A single tyrosine, with no phenylalanine or tryptophan to accompany it, sits on a helix of KhpA, a bacterial RNA-binding protein. That protein, or possibly one domain of it, was the target for a helical minibinder of 92 residues. Every structure and outcome described here was computed, and no measurement of affinity supports any of them.

The target sequence was: MSHNKHNDDSDLTGLVEYIAKSLVDDPTQVKVRRRDSNNAVILELKVAPQDTGRIIGKGGRVANAIRNLLRVGESDSRSKRVILKIQ

The starting binder was: SSREKIREKERELIEKIEELRSEKGVSRDEKLDKILDFMDELAEILREKKEVGEKVNDEDMEEIIELLTSVLEDFNPEAAKAFKKFLKKILS

Each candidate was compared with the working design, the best one up to that point. At first this was the starting binder, which had no reliable placement on the target.

The first candidate combined A79R and F86M in the binder's fourth helix, where neither Ala79 nor Phe86 could be assigned a target partner. It ranked lower and was dropped. Its placement was just as uncertain, so contacts could not explain the decline.

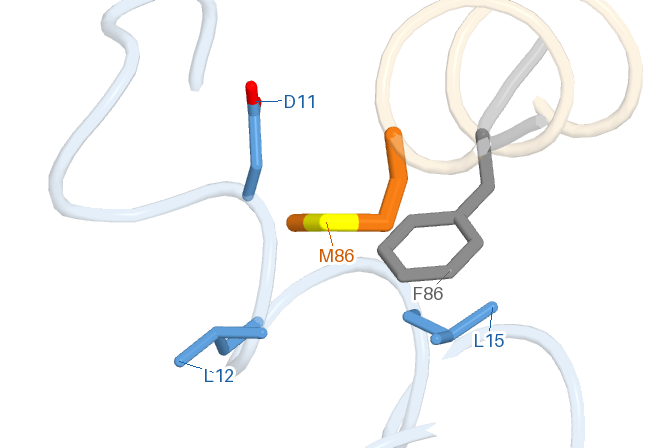
F86M is shown near target Asp11, Leu12 and Leu15, with the old side chain in gray, the new one in orange and target residues in blue. Here and below, any dashes link polar atoms that lie close in one sampled model; the text counts only contacts that most of the models share.

L36R and R47Q came next, replacing a leucine and an arginine of the second helix that had no defined contacts. Together they were predicted to be harmful. The binder again failed to settle on the target, and the cost could not be traced to either mutation.

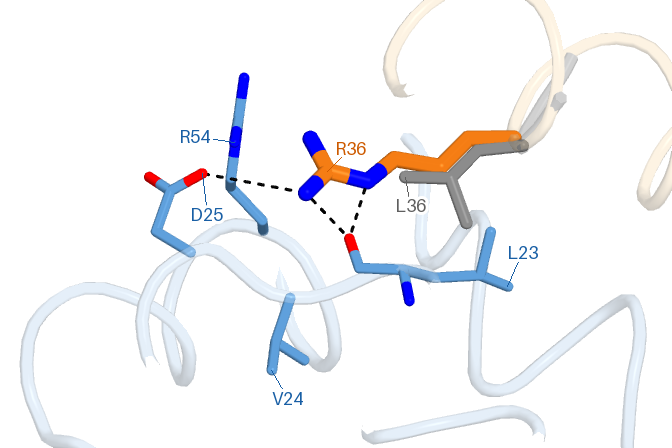
L36R is shown with target Leu23, Val24, Asp25 and Arg54, the old binder laid onto the new pose.

Another candidate paired L46P in the second helix with A79V in the fourth, again at residues without known partners. The rank hardly moved, and the starting binder stayed. Proline usually disrupts a helix, but a tie between two designs with uncertain poses said little about whether it suited this position.

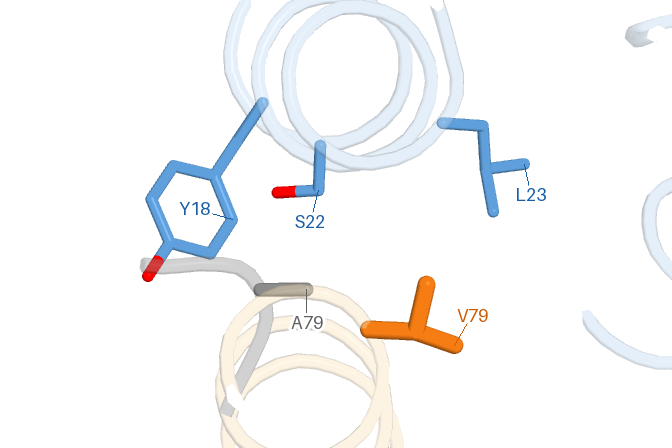
A79V is shown with target Tyr18, Ser22 and Leu23.

A80Y put a large aromatic ring in place of Ala80, a fourth-helix residue with no established contact. This candidate was predicted to bind better and became the working design. The binder now had a definable position on the target, although Tyr80 made no consistent contact with it. The benefit may have been indirect, perhaps through the packing of the binder's own helices.

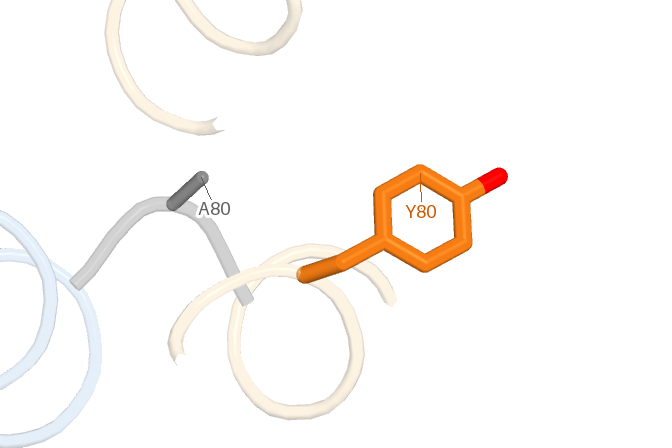
A80Y is shown with the old binder laid onto the new pose and no target residue near enough to draw.

D33Q removed the charge from Asp33 in the second helix, which had formed a salt bridge and a backbone hydrogen bond with target Arg61. The mutation was predicted to be damaging, and the aspartate was retained. With glutamine, the pose became unreliable again. An amide can form hydrogen bonds but cannot balance an arginine's charge, which suggested that this ion pair helped to position the binder.

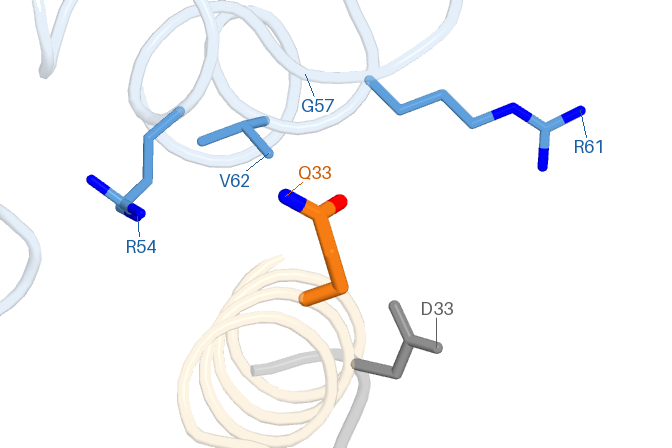
D33Q is shown with target Arg54, Gly57, Arg61 and Val62.

L72F and K89R were then tried together. Leu72 in the third helix had rested against target Tyr18 and Ser22, and Lys89 in the fourth against target Asp11. The pair ranked higher, and both mutations entered the working design.

Phe72 lay against Ser22, while Arg89 formed a salt bridge with Asp11 and touched Leu12, despite coming close to the target's similarly charged Arg34. Elsewhere, binder Lys50 gained a hydrogen bond to the backbone of target Glu74 and binder Phe86 reached target Gly73, while binder Met39 left target Leu69. Arginine's broad guanidinium group pairs well with a carboxylate and plausibly contributed, but neither mutation was tested alone.

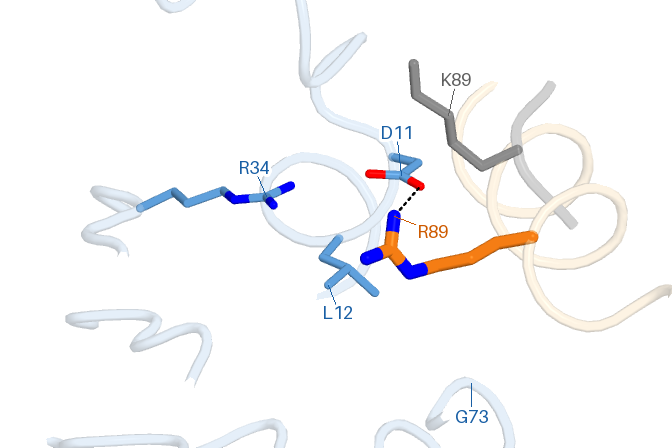
K89R is shown with target Asp11, Leu12, Arg34 and Gly73, the old binder laid onto the new pose.

L36V shortened a second-helix side chain that had leaned on target Arg61 and Val62. It was predicted to be advantageous and was carried forward. Val36 touched the same residues, so no new partner accounted for the gain. A more compact nonpolar group may simply have let the helix sit more comfortably against the target.

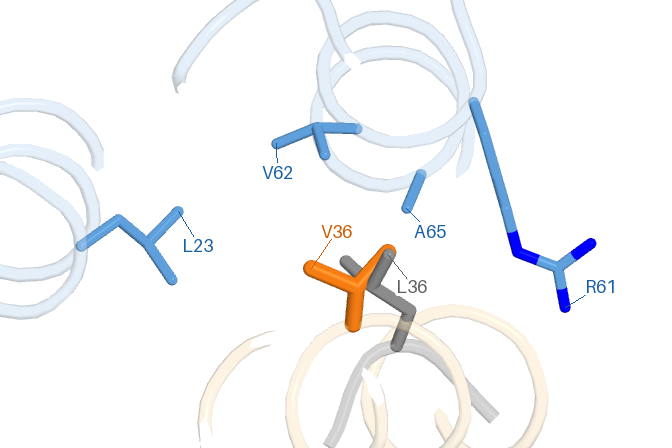
L36V is shown with target Leu23, Arg61, Val62 and Ala65.

R28K exchanged one positive residue for another early in the second helix, where Arg28 had hydrogen-bonded to the backbone of target Ser22 and Val24. The swap was predicted to be harmless but offered no advantage, so arginine stayed. Lys28 only grazed those residues, implying that the hydrogen bonds counted for little.

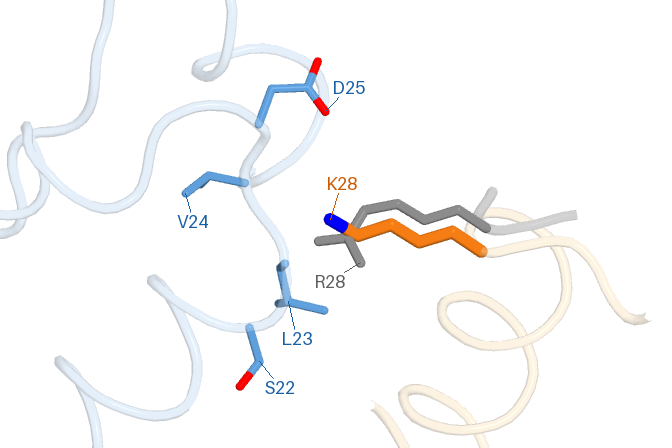
R28K is shown with target Ser22, Leu23, Val24 and Asp25.

Next door, D29S replaced an aspartate that had formed a salt bridge with target Arg54. This was predicted to be tolerated, with essentially no change in rank, and was not adopted. Ser29 had no lasting target contact. The contrast with Asp33 showed that similar ion pairs need not be equally valuable, perhaps because water can readily substitute for the more exposed ones.

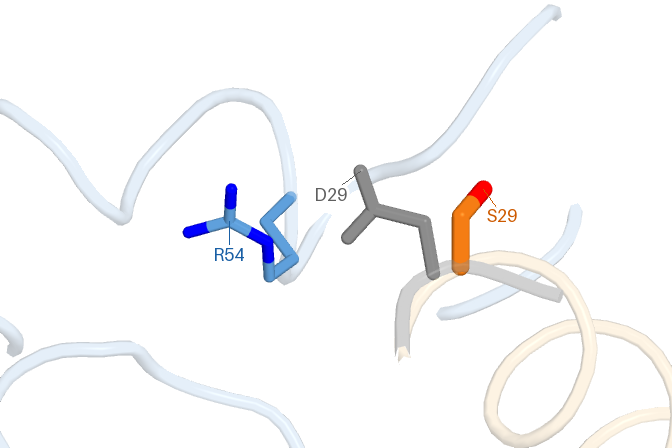
D29S is shown with target Arg54.

F72E placed a carboxylate where the binder's phenyl ring had rested on target Ser22. The candidate was predicted to bind worse and was discarded. Glu72 made no steady contact with the target. Leucine and phenylalanine had both packed here, so the position probably called for a nonpolar side chain, a charged one being costly to remove from water.

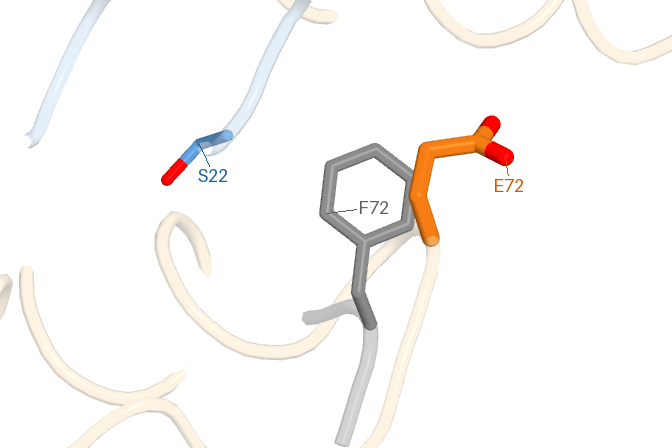
F72E is shown with target Ser22.

L32K introduced a positive charge in the second helix, where Leu32 had packed against target Leu23 and Arg54. The mutation was predicted to be helpful and joined the working design. Lys32 still lay along Leu23, but it also hydrogen-bonded to the backbone of Leu23 and Val24 and formed a salt bridge with target Asp25.

Lysine seemed to suit this junction of helix and loop because its hydrocarbon stem could do the leucine's packing while its amino group reached polar partners. That apparently outweighed the nearby positive charge of Arg54. Elsewhere, binder Val36 gained target Leu23 and binder Arg89 paired with target Asp9, while binder Arg28 lost its bond to target Ser22 and binder Phe86 left target Leu70.

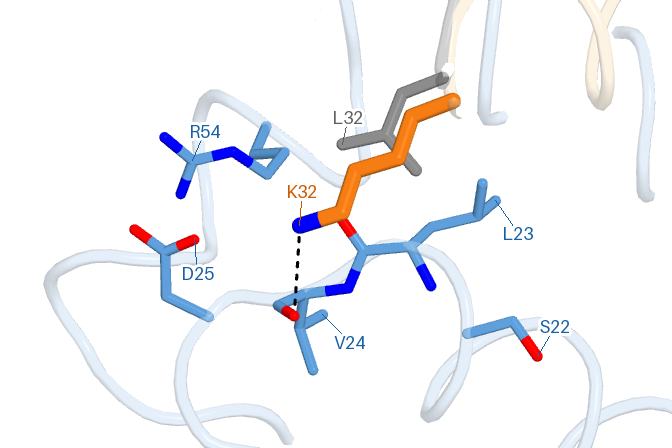
L32K is shown with target Ser22, Leu23, Val24, Asp25 and Arg54.

D40N and F86D altered two helices at once. Asp40 had touched target Ala65, and Phe86 had nestled among target Leu12, Leu15 and Leu69. The combination was predicted to be severely damaging and was set aside.

Asn40 kept Ala65 and added a hydrogen bond to target Asn68, and binder Met39 regained target Leu69. Asp86, however, held no target contact, and its neighbors Lys85 and Arg89 lost contacts around target Asp9, Asp11 and Leu12. Offering a small acid to a leucine patch was the likelier cause, though the mutations were not separated.

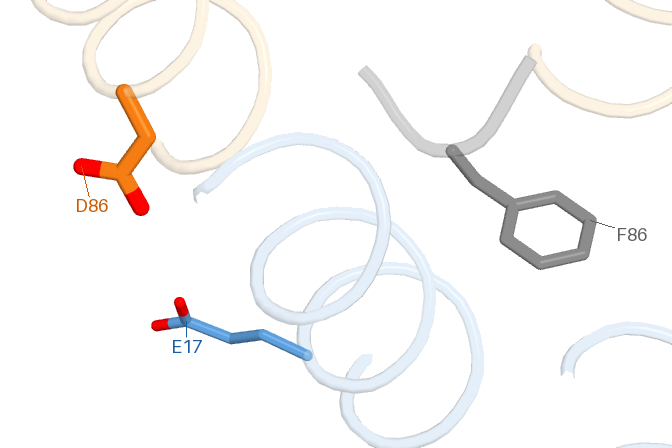
F86D is shown with target Glu17, the old binder laid onto the new pose.

R47V and K50S shortened two basic side chains late in the second helix. Arg47 had only brushed target Val72, whereas Lys50 had hydrogen-bonded to the backbone of Val72 and Glu74. This candidate ranked far lower, leaving the working design as it was.

Neither new residue kept hold of the target. Binder Asp40 and Arg89 also lost contacts, although binder Met39 and Phe75 gained some. Lysine can reach the exposed carbonyls at the end of a target helix where serine would fall short, which may explain the drop, but R47V could have shared the blame.

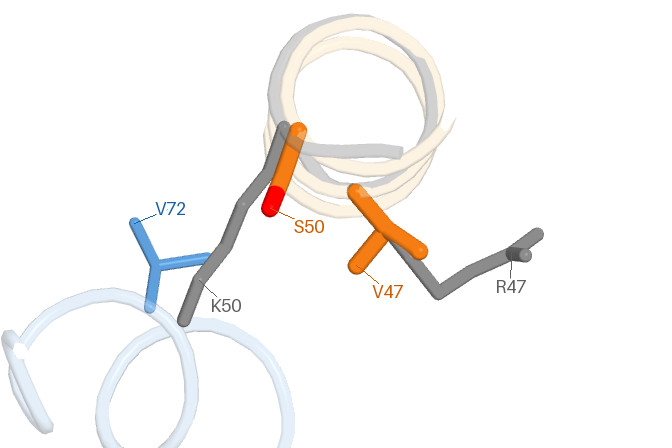
K50S and R47V are shown with target Val72, the old binder laid onto the new pose.

L87V trimmed a fourth-helix leucine that had no regular contact with the target. It was predicted to be neutral and was not kept. Val87 likewise stayed out of the interface. Binder Arg47 and Leu68 picked up contacts while binder Met39 and Arg89 gave some up, a reminder that such shifts could occur without moving the rank.

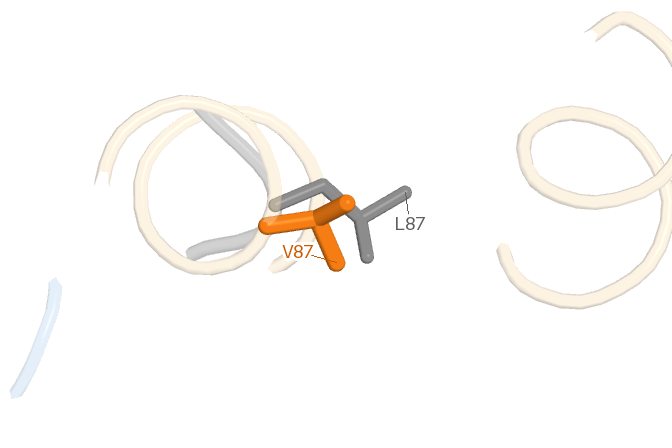
L87V is shown with no target residue near enough to draw.

A43M and L46R changed neighboring turns of the second helix. Ala43 had fitted against target Asn68 and Leu69, and Leu46 against target Val72. The candidate was predicted to bind much worse and was abandoned. It no longer had a dependable pose. Methionine may have crowded a space suited to alanine, arginine may have brought charge onto a nonpolar surface, or both.

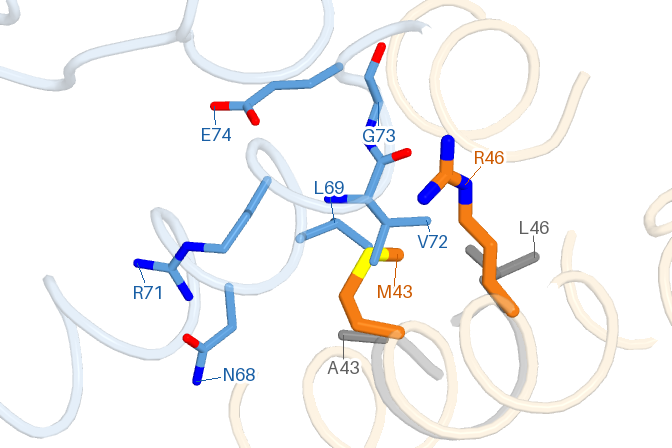
A43M and L46R are shown with target Asn68, Leu69, Arg71, Val72, Gly73 and Glu74, the variant laid onto the earlier design's pose.

S2A and N76G were tested as a pair. Ser2 in the first helix had no persistent target contact, and Asn76, early in the fourth, had only skimmed target Tyr18. The result ranked higher, and both were taken into the working design.

Neither new residue engaged the target steadily. However, binder Phe75 now packed against target Tyr18, Lys21 and Pro27, while binder Met39 lost target Ala65 and Ile66. Glycine may have given the adjacent ring the room or backbone freedom to settle there, although a contribution from S2A could not be excluded.

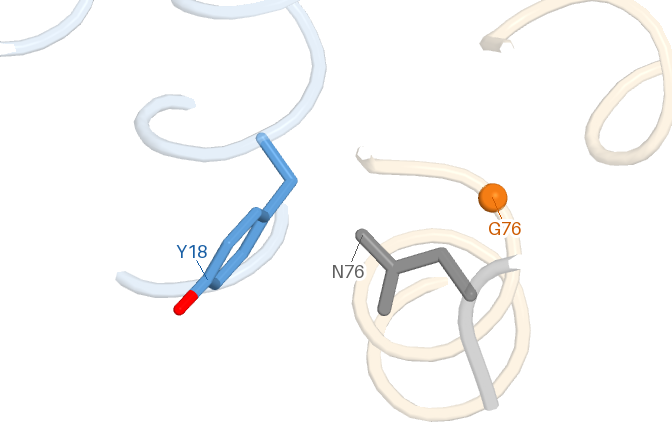
N76G is shown with target Tyr18.

V36L and F72M restored the original leucine at one position and removed the aromatic ring at the other. Val36 had contacted target Leu23, Arg61 and Val62, and Phe72 target Ile19 and Ser22. The pair was predicted to be strongly harmful and was rejected. The pose became uncertain even though both replacements were hydrophobic, suggesting that shape mattered too. This agreed with the earlier preference for valine over leucine, but left methionine's share unknown.

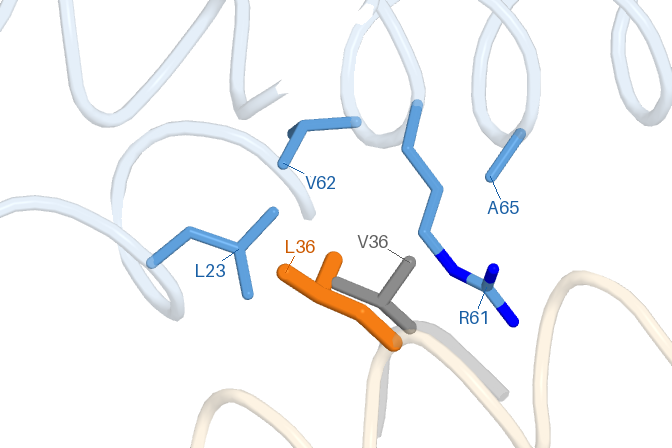
V36L is shown with target Leu23, Arg61, Val62 and Ala65.

The best design overall carried S2A, L32K, L36V, L72F, N76G, A80Y and K89R. It ranked far higher than the starting binder, and its interface was predicted with confidence.

Its sequence was: SAREKIREKERELIEKIEELRSEKGVSRDEKKDKIVDFMDELAEILREKKEVGEKVNDEDMEEIIELLTSVFEDFGPEAYKAFKKFLKRILS

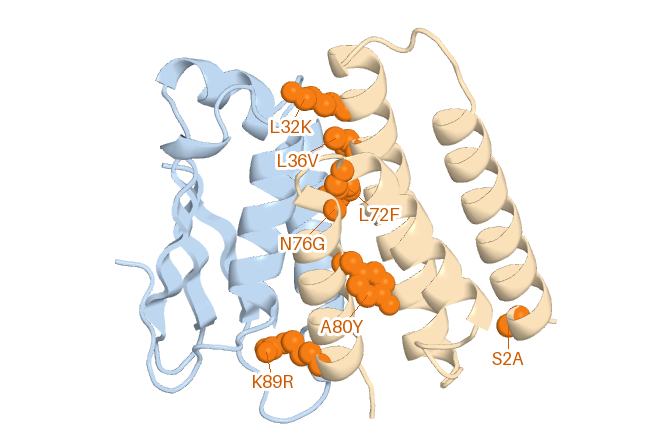
The final complex is shown with the target in pale blue, the binder in pale orange and the side chains that differ from the start as orange spheres.

Taken together, the predictions favored a binder that covered the target's nonpolar helical surface, chiefly with its own second and fourth helices. Binder Phe83 and Phe86 lay over target Leu12, Leu15, Ile19 and Leu69, while binder Phe72 met target Ile19 and Ser22, and binder Phe75, beside a glycine, met target Tyr18. Along the second helix, the favored residues were a compact valine at 36, a small alanine at 43 and a leucine at 46 facing target Val72.

Around that core, the predictions favored an acid at binder position 33 for target Arg61 and a lysine at 32 for target Asp25 and the neighboring backbone. On evidence from paired mutations, they also favored a lysine at 50 for the backbone of target Val72 and Glu74, and an arginine at 89 for target Asp11. Tyrosine at 80 was preferred without a direct contact, while positions 28, 29 and 87 accepted the substitutions tried. The changes to avoid were neutralizing Asp33, placing an acid at 72 and enlarging Val36, and, with less certainty, bringing charge to 46 or 86, adding bulk at 43 and shortening Arg47 and Lys50 together.